# Editing a nanobody against a GatB/YqeY domain protein

The target is a GatB/YqeY domain-containing protein from Alphaproteobacteria.

Target sequence: MREQINQALKEAMKAKDSRKSSTLRLINAAIKDRDIAARSSDNTEGVSDDEILEILSKMVKQRIESAETYKQANRQELVDQELEEIEIIKGFLPRQLDDDESRAAVESVIKETEASGLKDMGRVMGELKARYTGQMDFGKVSSIVKDLLG

Starting nanobody, numbered sequentially along the chain rather than by an antibody scheme: QVQLQESGGGLVQAGGSLRLSCTASGRGFGFYAMGWFRQAPGKEREFVATVSWSGYLKDYADSVKGRFTISRDNAKNTVYLQMNSLKPEDTAVYYCAASRRFSWRKAEEFDYWGQGTQVTVSS

The predicted pose of the binder on its target:
């Protein structure tokens, strides 16, 4: 993961693609920050590829929310900037599940874990995160799980 | 988007200490770098301190190094500025700020701002 991101940064700098370079430098800064925090907890390996996927997914979610705010404020130039950064970050994420696919995945995990009520929600969410980190919005998905278990 | 509110300002004698707090409401506090800026009357807003998302990377203006300490508590959605050995030239309105950027030293690199809290240091 890290090598792929670093290679993309080198290529963006050679191409003088300032938006892509800036976005990739932000990703590297976020990973480095988490690596330093992990070393303070005696984790000398740094953050895992799954943790990097979590960072990237949260960066996308933050930009989706900002794009909606800018759209409501009629700031289309800023919407376009957010969307461009989203596409750059998504280049390192696996395929995203749509709403129907996310619901089907939730139903499958509920069945496989034999979850029957809200007491099981943590276990179901843990399994969903194990399978789909970087592929779904777990804030939205938690609402789906709650609805199906309740 | 995040909403920021500062507290802890006031009047203090030179050599004294104050602790500023900034509480964030809204989503995603842990995904913002946090900073403090200050503005004295008739002057430009200037950088004071910044802290990374995790709290481990910190930066300070030269004028406050060794006297001020920035920290954050992500569980409480709060960033702090401990100000020791205060000088009259530290008198200003102090602003809390949040950034989604990879560099955090210039005011234009911060996307959200608090309303400010007054710090007055008397001789």
């Amino acid at each position: 993961m890290r090598e792929q991101i670093n290679q993309a940064l080198k290529e963006a700098m050679k191409a003088k693609d300032s938006r892509k370079s800036s976005t990739l430098r932000l990703i590297n800064a976020a990973i480095k920050d988490r690596d330093i925090a992990a070393r303070s907890s005696d984790n000398t390996e740094g953050v895992s590829d799954d943790e990097i996927l979590e960072i990237l997914s949260k960066m996308v979610k933050q930009r989706i929310e900002s794009a909606e705010t800018y759209k409501q404020a009629n700031r289309q130039e800023l919407v376009d900037q957010e969307l461009e950064e989203i596409e750059i970050i998504k280049g390192f994420l696996p395929r995203q599940l749509d709403d129907d696919e996310s619901r089907a995945a939730v139903e499958s995990v509920i069945k496989e874990t034999e979850a029957s009520g809200l007491k099981d929600m943590g276990r179901v969410m843990g399994e969903l995160k194990a399978r789909y980190t970087g592929q779904m919005d777990f804030g939205k998905v938690s609402s789906i799980v709650k609805d199906l278990l309740g | 988007q995040v909403q920021l509110q500062e507290s802890g300002g006031g009047l203090v004698q030179a050599g004294g200490s104050l602790r500023l707090s900034c509480t964030a409401s809204g989503r995603g506090f842990g995904f913002y770098a946090m900073g403090w800026f200050r503005q004295a009357p008739g002057k430009e807003r200037e950088f004071v301190a910044t802290v990374s998302w995790s709290g481990y990377l910190k930066d300070y203006a030269d004028s406050v190094k060794g006297r001020f300490t920035i920290s954050r508590d992500n569980a409480k959605n709060t960033v702090y500025l401990q100000m020791n050995s205060l000088k009259p030239e530290d008198t200003a309105v102090y602003y809390c700020a949040a950034s989604r950027r990879f560099s955090w030293r210039k005011a234009e690199e911060f996307d959200y701002w608090g309303q400010g809290t007054q710090v007055t240091v008397s001789s």

Every structure here is computed, and each effect reflects how a model rates the predicted interface, not a measurement.

## Contacts across the binding loops

Q: What does Phe31Asp + Phe102Pro + Ala107Pro do to the starting design, the initial template?

A: It is predicted to destabilize the complex. In the template, binder Phe31 in CDR1 rests against target Lys58 and makes a backbone hydrogen bond with Gln62. Phe102 in CDR3 covers target Ser22, Arg25 and Leu26, while Ala107 has no steady partner. The variant cannot be placed reliably, so its contacts are unknown and no single edit can be blamed.

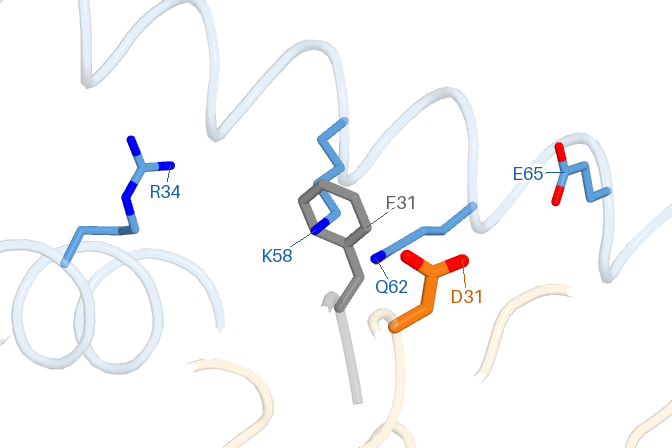
Phe31Asp near target Lys58 and Gln62, with the old side chain gray, the new one orange and target residues blue. Dashes in these pictures mark polar contacts in a single prediction; some don't hold up in repeat predictions, and the text doesn't count them.

Q: How does Ser54Phe + Phe102Pro + Phe110Tyr fare?

A: The predicted effect is negative, and the template stays. Binder Ser54 in CDR2 hydrogen-bonds to target Asp33 through both side chain and backbone, and phenylalanine lacks the hydroxyl. Phe102 again loses its ring, while Phe110 has no regular target contact. With the variant's position uncertain, the cause remains open.

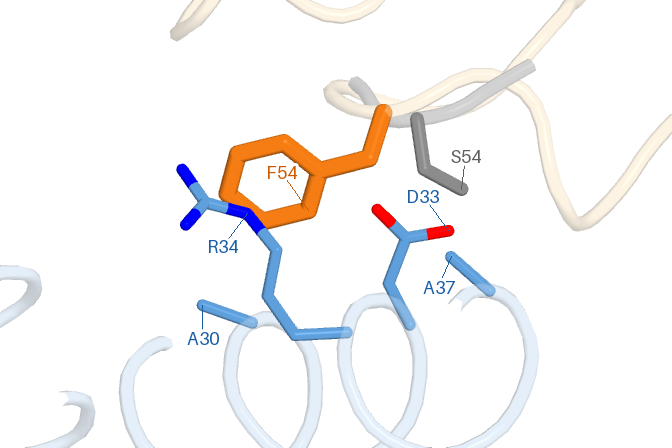
Ser54Phe overlaid on the template pose, near target Asp33, Arg34 and Ala37.

Q: What follows from Phe31Ser + Ser52Gly + Ser54Arg?

A: A large predicted loss follows. Binder Ser52 and Ser54 both offer hydroxyls to target Asp33, and both are removed, along with the ring beside target Lys58. Arginine could in principle pair with Asp33, but no dependable pose supports that.

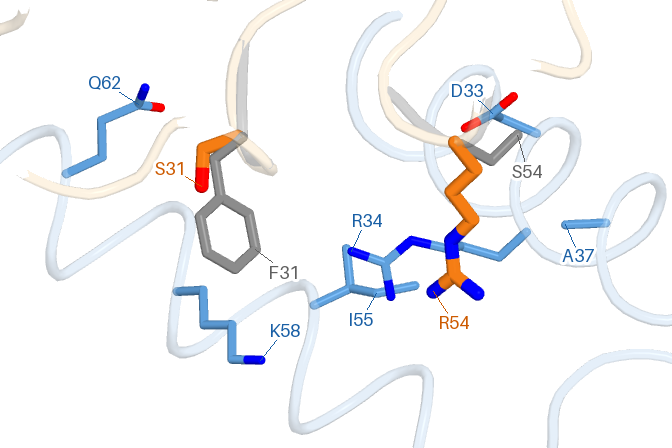
Ser54Arg and Phe31Ser overlaid on the template pose, near target Asp33, Arg34, Lys58 and Gln62.

## CDR1 and the target's Leu26 patch

Q: What is the effect of Phe31Pro + Arg101Lys + Phe102Leu?

A: The variant is predicted to bind much more weakly. Binder Arg101 only grazes target Leu26, and lysine preserves its charge. Leucine offers that patch less surface than Phe102, and proline restricts the CDR1 backbone near target Gln62. Either could matter, but the model finds no convincing arrangement.

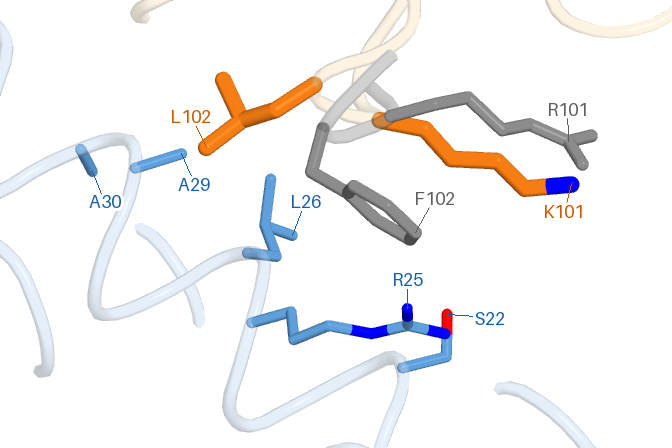
Phe102Leu and Arg101Lys overlaid on the template pose, near target Ser22, Arg25 and Leu26.

Q: What happens with Phe31Asp + Ala33Ile + Ser54Phe?

A: It is predicted to stabilize the complex greatly, and it becomes the template. Binder Asp31 forms a salt bridge with target Lys58 and keeps the backbone hydrogen bond to Gln62. Phe54 retains its backbone bond to target Asp33 and lays its ring along Asp33, Arg34 and Ala37. Binder Ile33 just reaches target Leu26, where alanine had no steady contact.

Binder Trp53 and Tyr56 also gain backbone bonds to target Asp33, and Arg100 is no longer close to the like-charged target Arg63. Light is the only touch Ile33 makes, so charge pairing and a closer CDR2 fit are the more visible explanations, even though Tyr56 leaves target Ser40 and Leu57 leaves Ile36. Credit still belongs to the set: Phe31Asp and Ser54Phe each appeared earlier in a losing combination.

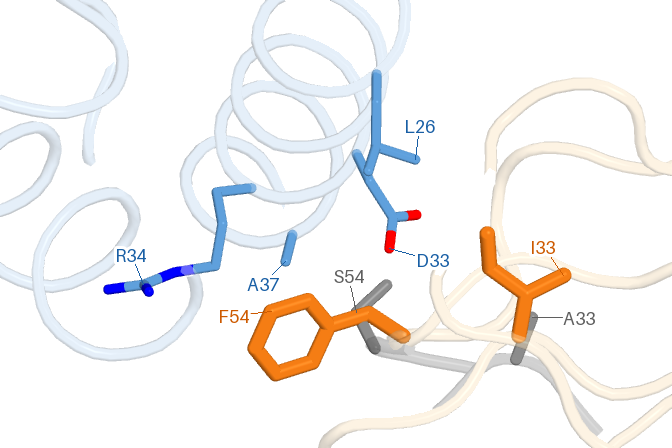
Ser54Phe and Ala33Ile with target Leu26, Asp33, Arg34 and Ala37.

Q: How does this template respond to Gly28Ser + Phe102Pro + Phe110Tyr?

A: The predicted effect is strongly negative. Binder Phe102 now lies against target Arg25 and Leu26, whereas Gly28 and Phe110 have no lasting contacts. Glycine permits backbone shapes that serine disfavors, so CDR1 might be disturbed, but the placement is too uncertain to tell.

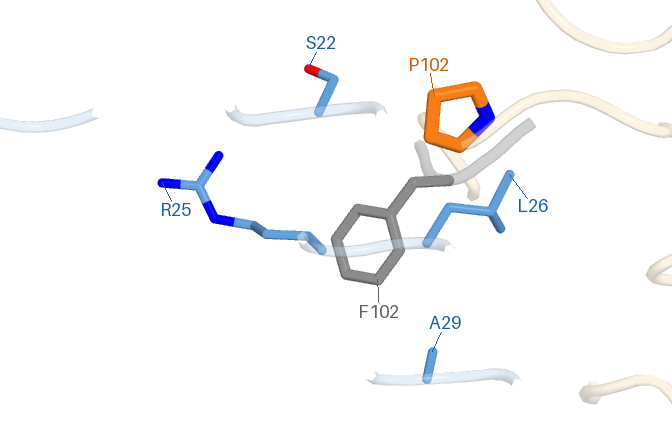
Phe102Pro with target Ser22, Arg25, Leu26 and Ala29.

Q: What about Arg27Met + Ile33Tyr + Gly55Ser?

A: This is predicted to be very harmful. Binder Arg27 has no steady partner in this template, while Ile33 and Gly55 only brush target Leu26 and Asp33, respectively. Such slight contacts do not explain the loss. Crowding or altered loop shape is possible, though no reliable pose shows it.

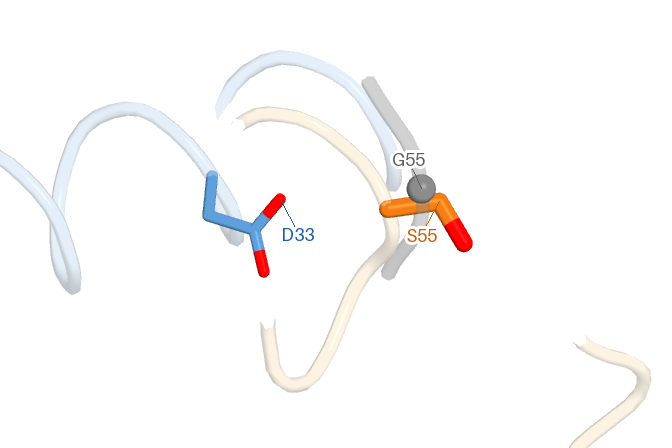
Gly55Ser beside target Asp33.

## CDR2 and CDR3 along the target's Leu26 to Ala37 stretch

Q: What comes of Asp31Gly + Trp53His + Phe102Arg?

A: The variant is predicted to destabilize the complex severely, and its position is unresolved. Binder Trp53 spans target Leu26, Ala29, Ala30 and Asp33, a largely nonpolar surface that the smaller, more polar histidine would probably cover poorly. Glycine cannot form the salt bridge to target Lys58, and Arg102 would bring positive charge toward target Arg25.

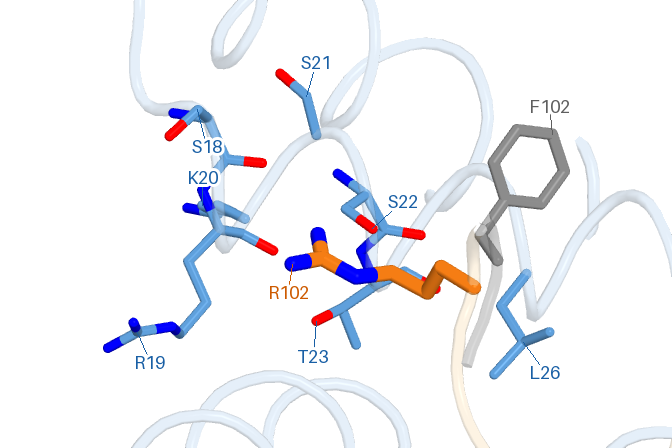
Phe102Arg overlaid on the template pose, near target Arg19, Ser22 and Leu26.

Q: How does Leu57Pro + Arg101Lys + Phe102Asp compare with the template?

A: It is predicted to bind far more weakly. In the template, binder Leu57 leans on target Ala29, Lys32 and Asp33, and Arg101 pairs with target Glu82. Proline may distort CDR2, lysine has a shorter reach, and aspartate is a poor match for target Leu26. These remain inferences, since no trustworthy pose emerges.

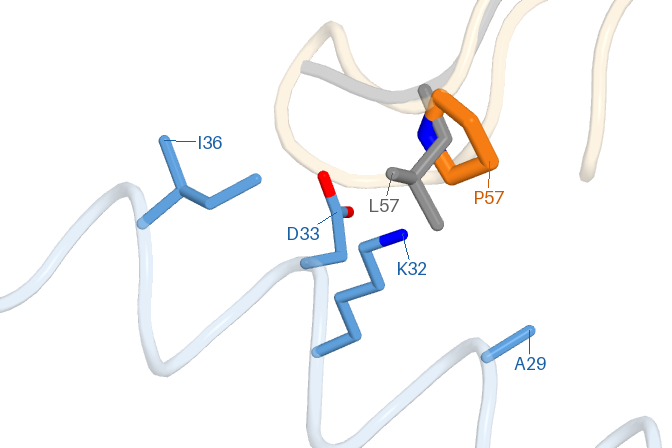
Leu57Pro overlaid on the template pose, near target Ala29, Lys32, Asp33 and Ile36.

Q: What does Tyr56Ile + Leu57Lys + Asp111Gly do?

A: It brings a large predicted loss, with no secure placement. Binder Tyr56 covers target Ile36 and Ala37, which isoleucine may reach less well. Lys57 would put a positive charge near target Lys32, although Asp33 is also close. Binder Asp111 has only a marginal contact with target Tyr70.

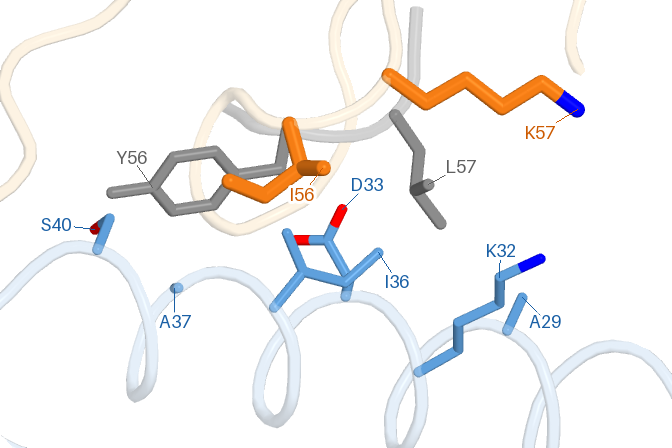
Tyr56Ile and Leu57Lys with target Lys32, Asp33, Ile36 and Ala37.

Q: What is the result of Gly55Ser + Phe102Glu + Trp104Ile?

A: The combination is predicted to be highly harmful. It removes the CDR3 rings that meet the target: Phe102 at target Arg25 and Leu26, and Trp104 at target Ala29. It also adds a side chain at binder position 55, next to target Asp33. Lost nonpolar cover is a plausible cause, but the new contacts cannot be read with confidence.

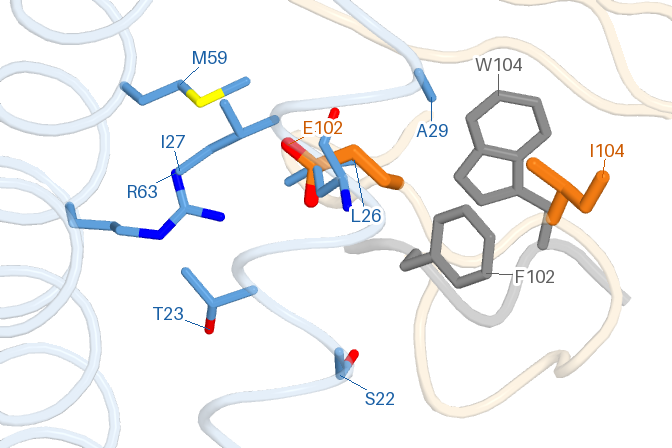
Phe102Glu and Trp104Ile overlaid on the template pose, near target Ser22, Leu26 and Ala29.

## The target's Lys58, Asp33 and Leu26 sites

Q: What happens with Asp31Phe + Phe54Asn + Arg101Tyr?

A: The predicted effect is sharply negative. The binder gives up the charges that pair with target Lys58 and Glu82, as well as the ring lying over target Arg34 and Ala37. Any of these could contribute, and the variant has no clear binding position.

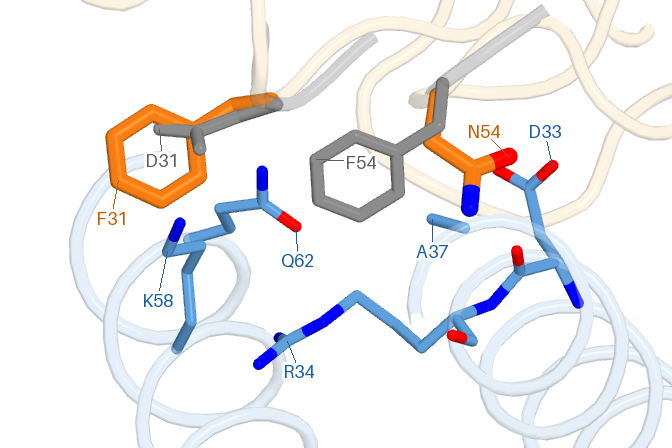
Asp31Phe and Phe54Asn overlaid on the template pose, near target Asp33, Arg34, Ala37 and Lys58.

Q: How does Trp53Tyr + Leu57Asp + Phe102Leu fare?

A: Much weaker binding is predicted. Binder positions 53 and 102 stay aromatic and nonpolar, respectively, but both shrink beside target Leu26. Asp57 would set a negative charge near target Asp33 in place of leucine's packing. Without a firm pose, these possibilities cannot be separated.

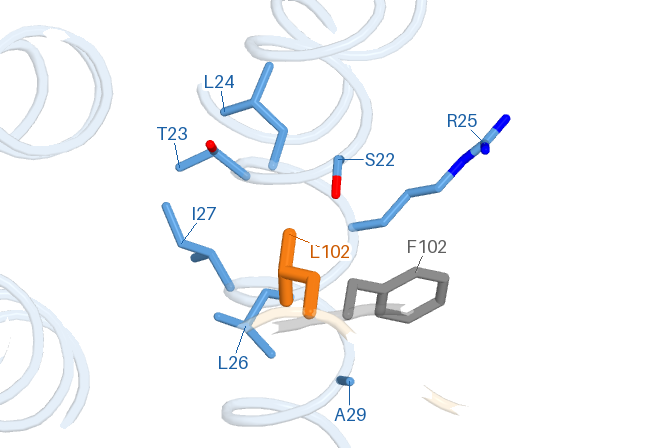
Phe102Leu overlaid on the template pose, near target Ser22, Arg25 and Leu26.

Q: What follows from Ser99Thr + Phe102Pro + Phe110Tyr?

A: This is a predicted gain, and the variant becomes the template. Binder Pro102 nestles against target Ser22, Leu26 and Glu85, where phenylalanine met Arg25 and Leu26. Trp104 now reaches target Leu26 too, and Arg100 gains a salt bridge with target Glu65 while losing hydrogen bonds to Ser66 and the Gln62 backbone.

Neither Thr99 nor Tyr110 has a steady target contact, like the residues they replace. On the same template, Phe102Pro + Phe110Tyr lost heavily when joined by Gly28Ser. That suggests Thr99 helps shape CDR3, Ser28 is harmful, or both.

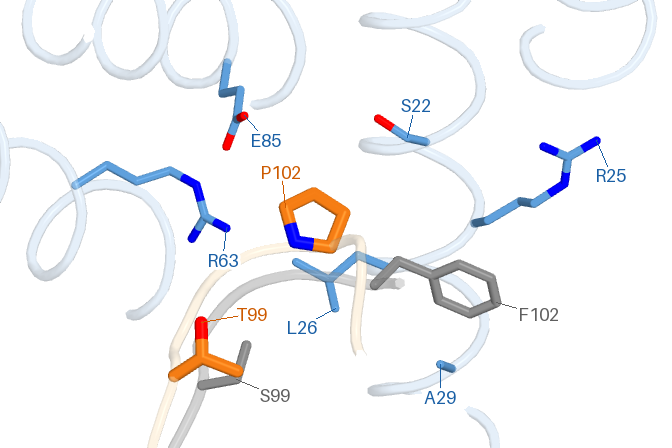
Phe102Pro and Ser99Thr with target Ser22, Leu26, Arg63 and Glu85.

Q: How does this template take Ser52Pro + Gly55Tyr + Tyr56Leu?

A: The edits are predicted to destabilize the complex greatly, leaving no reliable pose. Binder Ser52 hydrogen-bonds to target Asp33, Gly55 skims it, and Tyr56 makes a backbone bond to it while covering Ile36 and Ala37. Proline removes the hydroxyl and tyrosine adds bulk at 55, so this close-fitting turn may be disrupted.

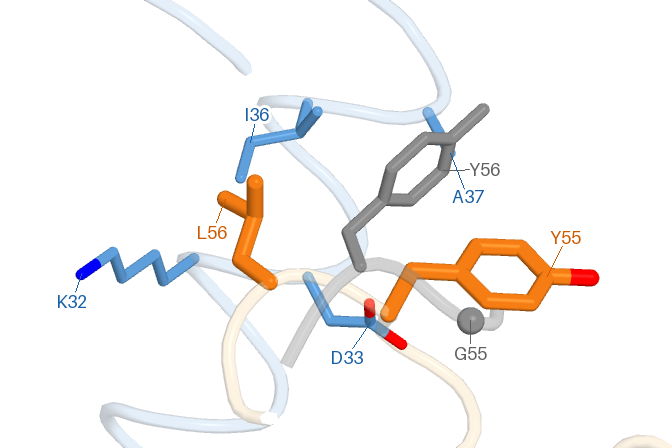
Tyr56Leu and Gly55Tyr overlaid on the template pose, near target Lys32, Asp33, Ile36 and Ala37.

Q: What is the effect of Asp31Thr + Phe54Arg + Pro102Phe?

A: A heavy loss is predicted, and the placement is doubtful. Binder Thr31 cannot form a salt bridge with target Lys58, and Arg54 might be repelled by target Arg34. Phenylalanine at 102 was compatible with earlier templates, so its return is a less obvious cause.

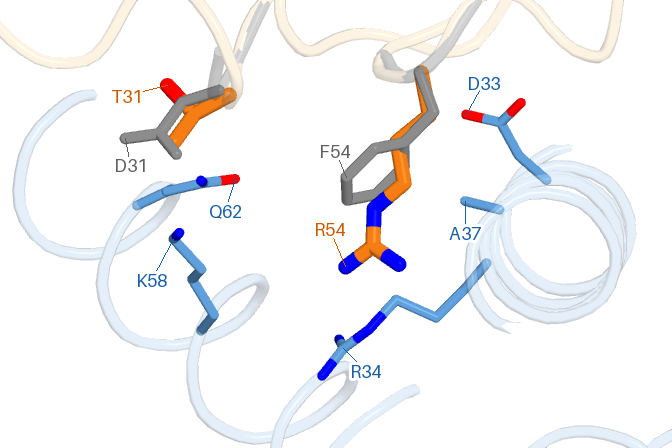
Phe54Arg and Asp31Thr overlaid on the template pose, near target Asp33, Arg34 and Lys58.

## The CDR2 turn around target Asp33

Q: What does Asp31Phe + Ser52Gly + Tyr56Trp do?

A: It is predicted to bind much more weakly. Binder Phe31 touches target Lys58 and Gln62, but the salt bridge is gone, and Gly52 loses the hydrogen bond to target Asp33. Trp56 keeps tyrosine's contacts and extends to target Ser40, while Leu57 gains contact with Ile36 and a backbone bond to Asp33.

However, binder Trp53 stops packing against target Asp33, Phe54 leaves Ala37, and Arg100 trades its backbone bond with target Arg63 for an approach between like charges. The added contacts apparently do not make up for these losses.

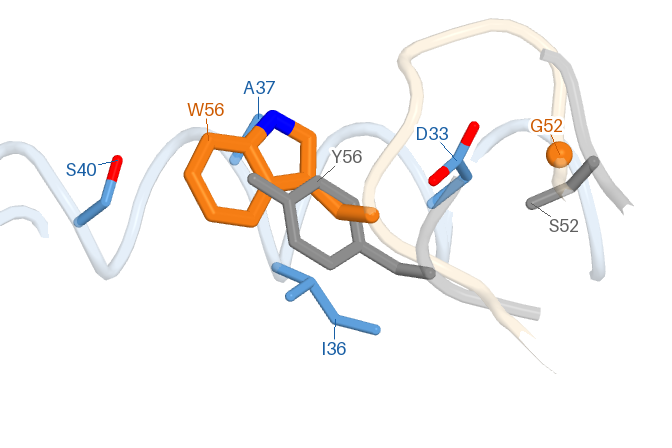
Tyr56Trp and Ser52Gly with target Asp33, Ile36, Ala37 and Ser40.

Q: What comes of Ser52Gly + Trp53Gln + Arg100Lys?

A: The predicted effect is strongly negative, and the binder shifts on the target. Gly52 again loses the hydrogen bond to target Asp33. Gln53 still meets target Ala29 and Ala30, but replaces packing against Leu26 with a hydrogen bond to its backbone. Lys100 loses the salt bridge to target Glu65 and lies against Leu26, near the like-charged Arg63.

Binder Asp31 switches from target Lys58 to Arg63, Arg27 reaches target Thr69, and Phe54 and Leu57 lose contact with target Ala37 and Ala29, respectively. The template's anchors probably act together to hold its orientation.

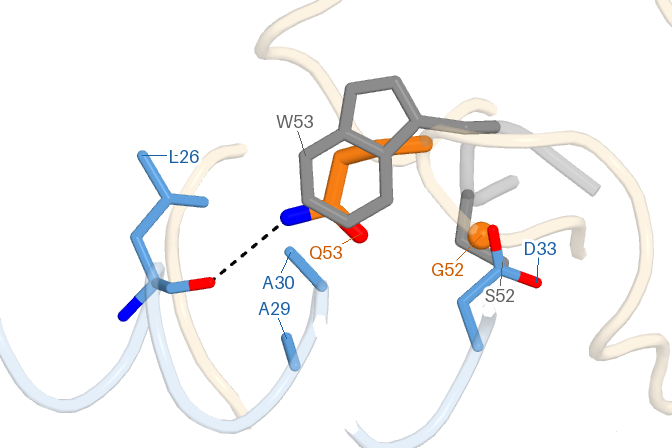
Trp53Gln and Ser52Gly with target Leu26, Ala29, Ala30 and Asp33.

## What the target wants from a binder

The best design carries Phe31Asp + Ala33Ile + Ser54Phe + Ser99Thr + Phe102Pro + Phe110Tyr. It is predicted to bind far more tightly than the start, although its modelled interface is only moderately confident.

Final sequence: QVQLQESGGGLVQAGGSLRLSCTASGRGFGDYIMGWFRQAPGKEREFVATVSWFGYLKDYADSVKGRFTISRDNAKNTVYLQMNSLKPEDTAVYYCAATRRPSWRKAEEYDYWGQGTQVTVSS

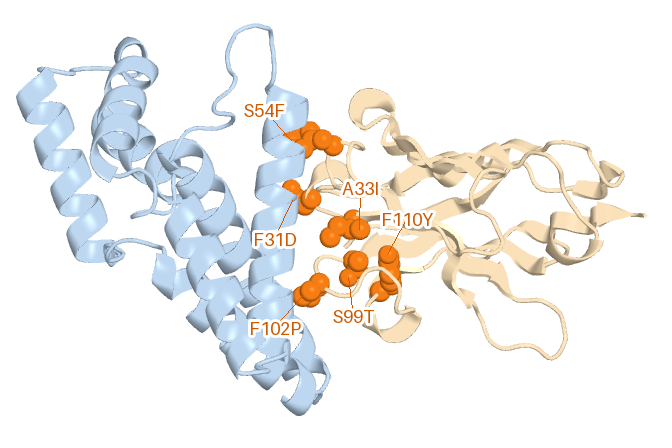
The final complex, with the target pale blue, the binder pale orange and side chains that differ from the start as orange spheres.

Since edits always came in groups, the preferences at individual positions are inferences.

The predictions favor a CDR2 that grips target Asp33, with a small hydroxyl side chain at binder position 52 and backbone hydrogen bonds from 53, 54 and 56. Large nonpolar or aromatic side chains cover the surrounding helix: Trp53 at target Leu26, Ala29 and Ala30, Phe54 at Arg34 and Ala37, Tyr56 at Ile36 and Ala37, and Leu57 at Ala29 and Lys32. In CDR3, compact Pro102 and bulky Trp104 share target Leu26, with the proline favored only in the company of Thr99 and Tyr110.

Around this core, the predictions favor complementary charges: binder Asp31 with target Lys58, Arg100 with Glu65, and Arg101 with Glu82, despite nearby target Arg19. Binder Arg101 and Asp111 add hydrogen bonds to target Gln81 and Tyr70, respectively.

They disfavor combinations that remove the Ser52 hydroxyl, shrink Trp53, replace Gly55 or the established Asp31, or put charged side chains at binder positions 54, 57 or 102.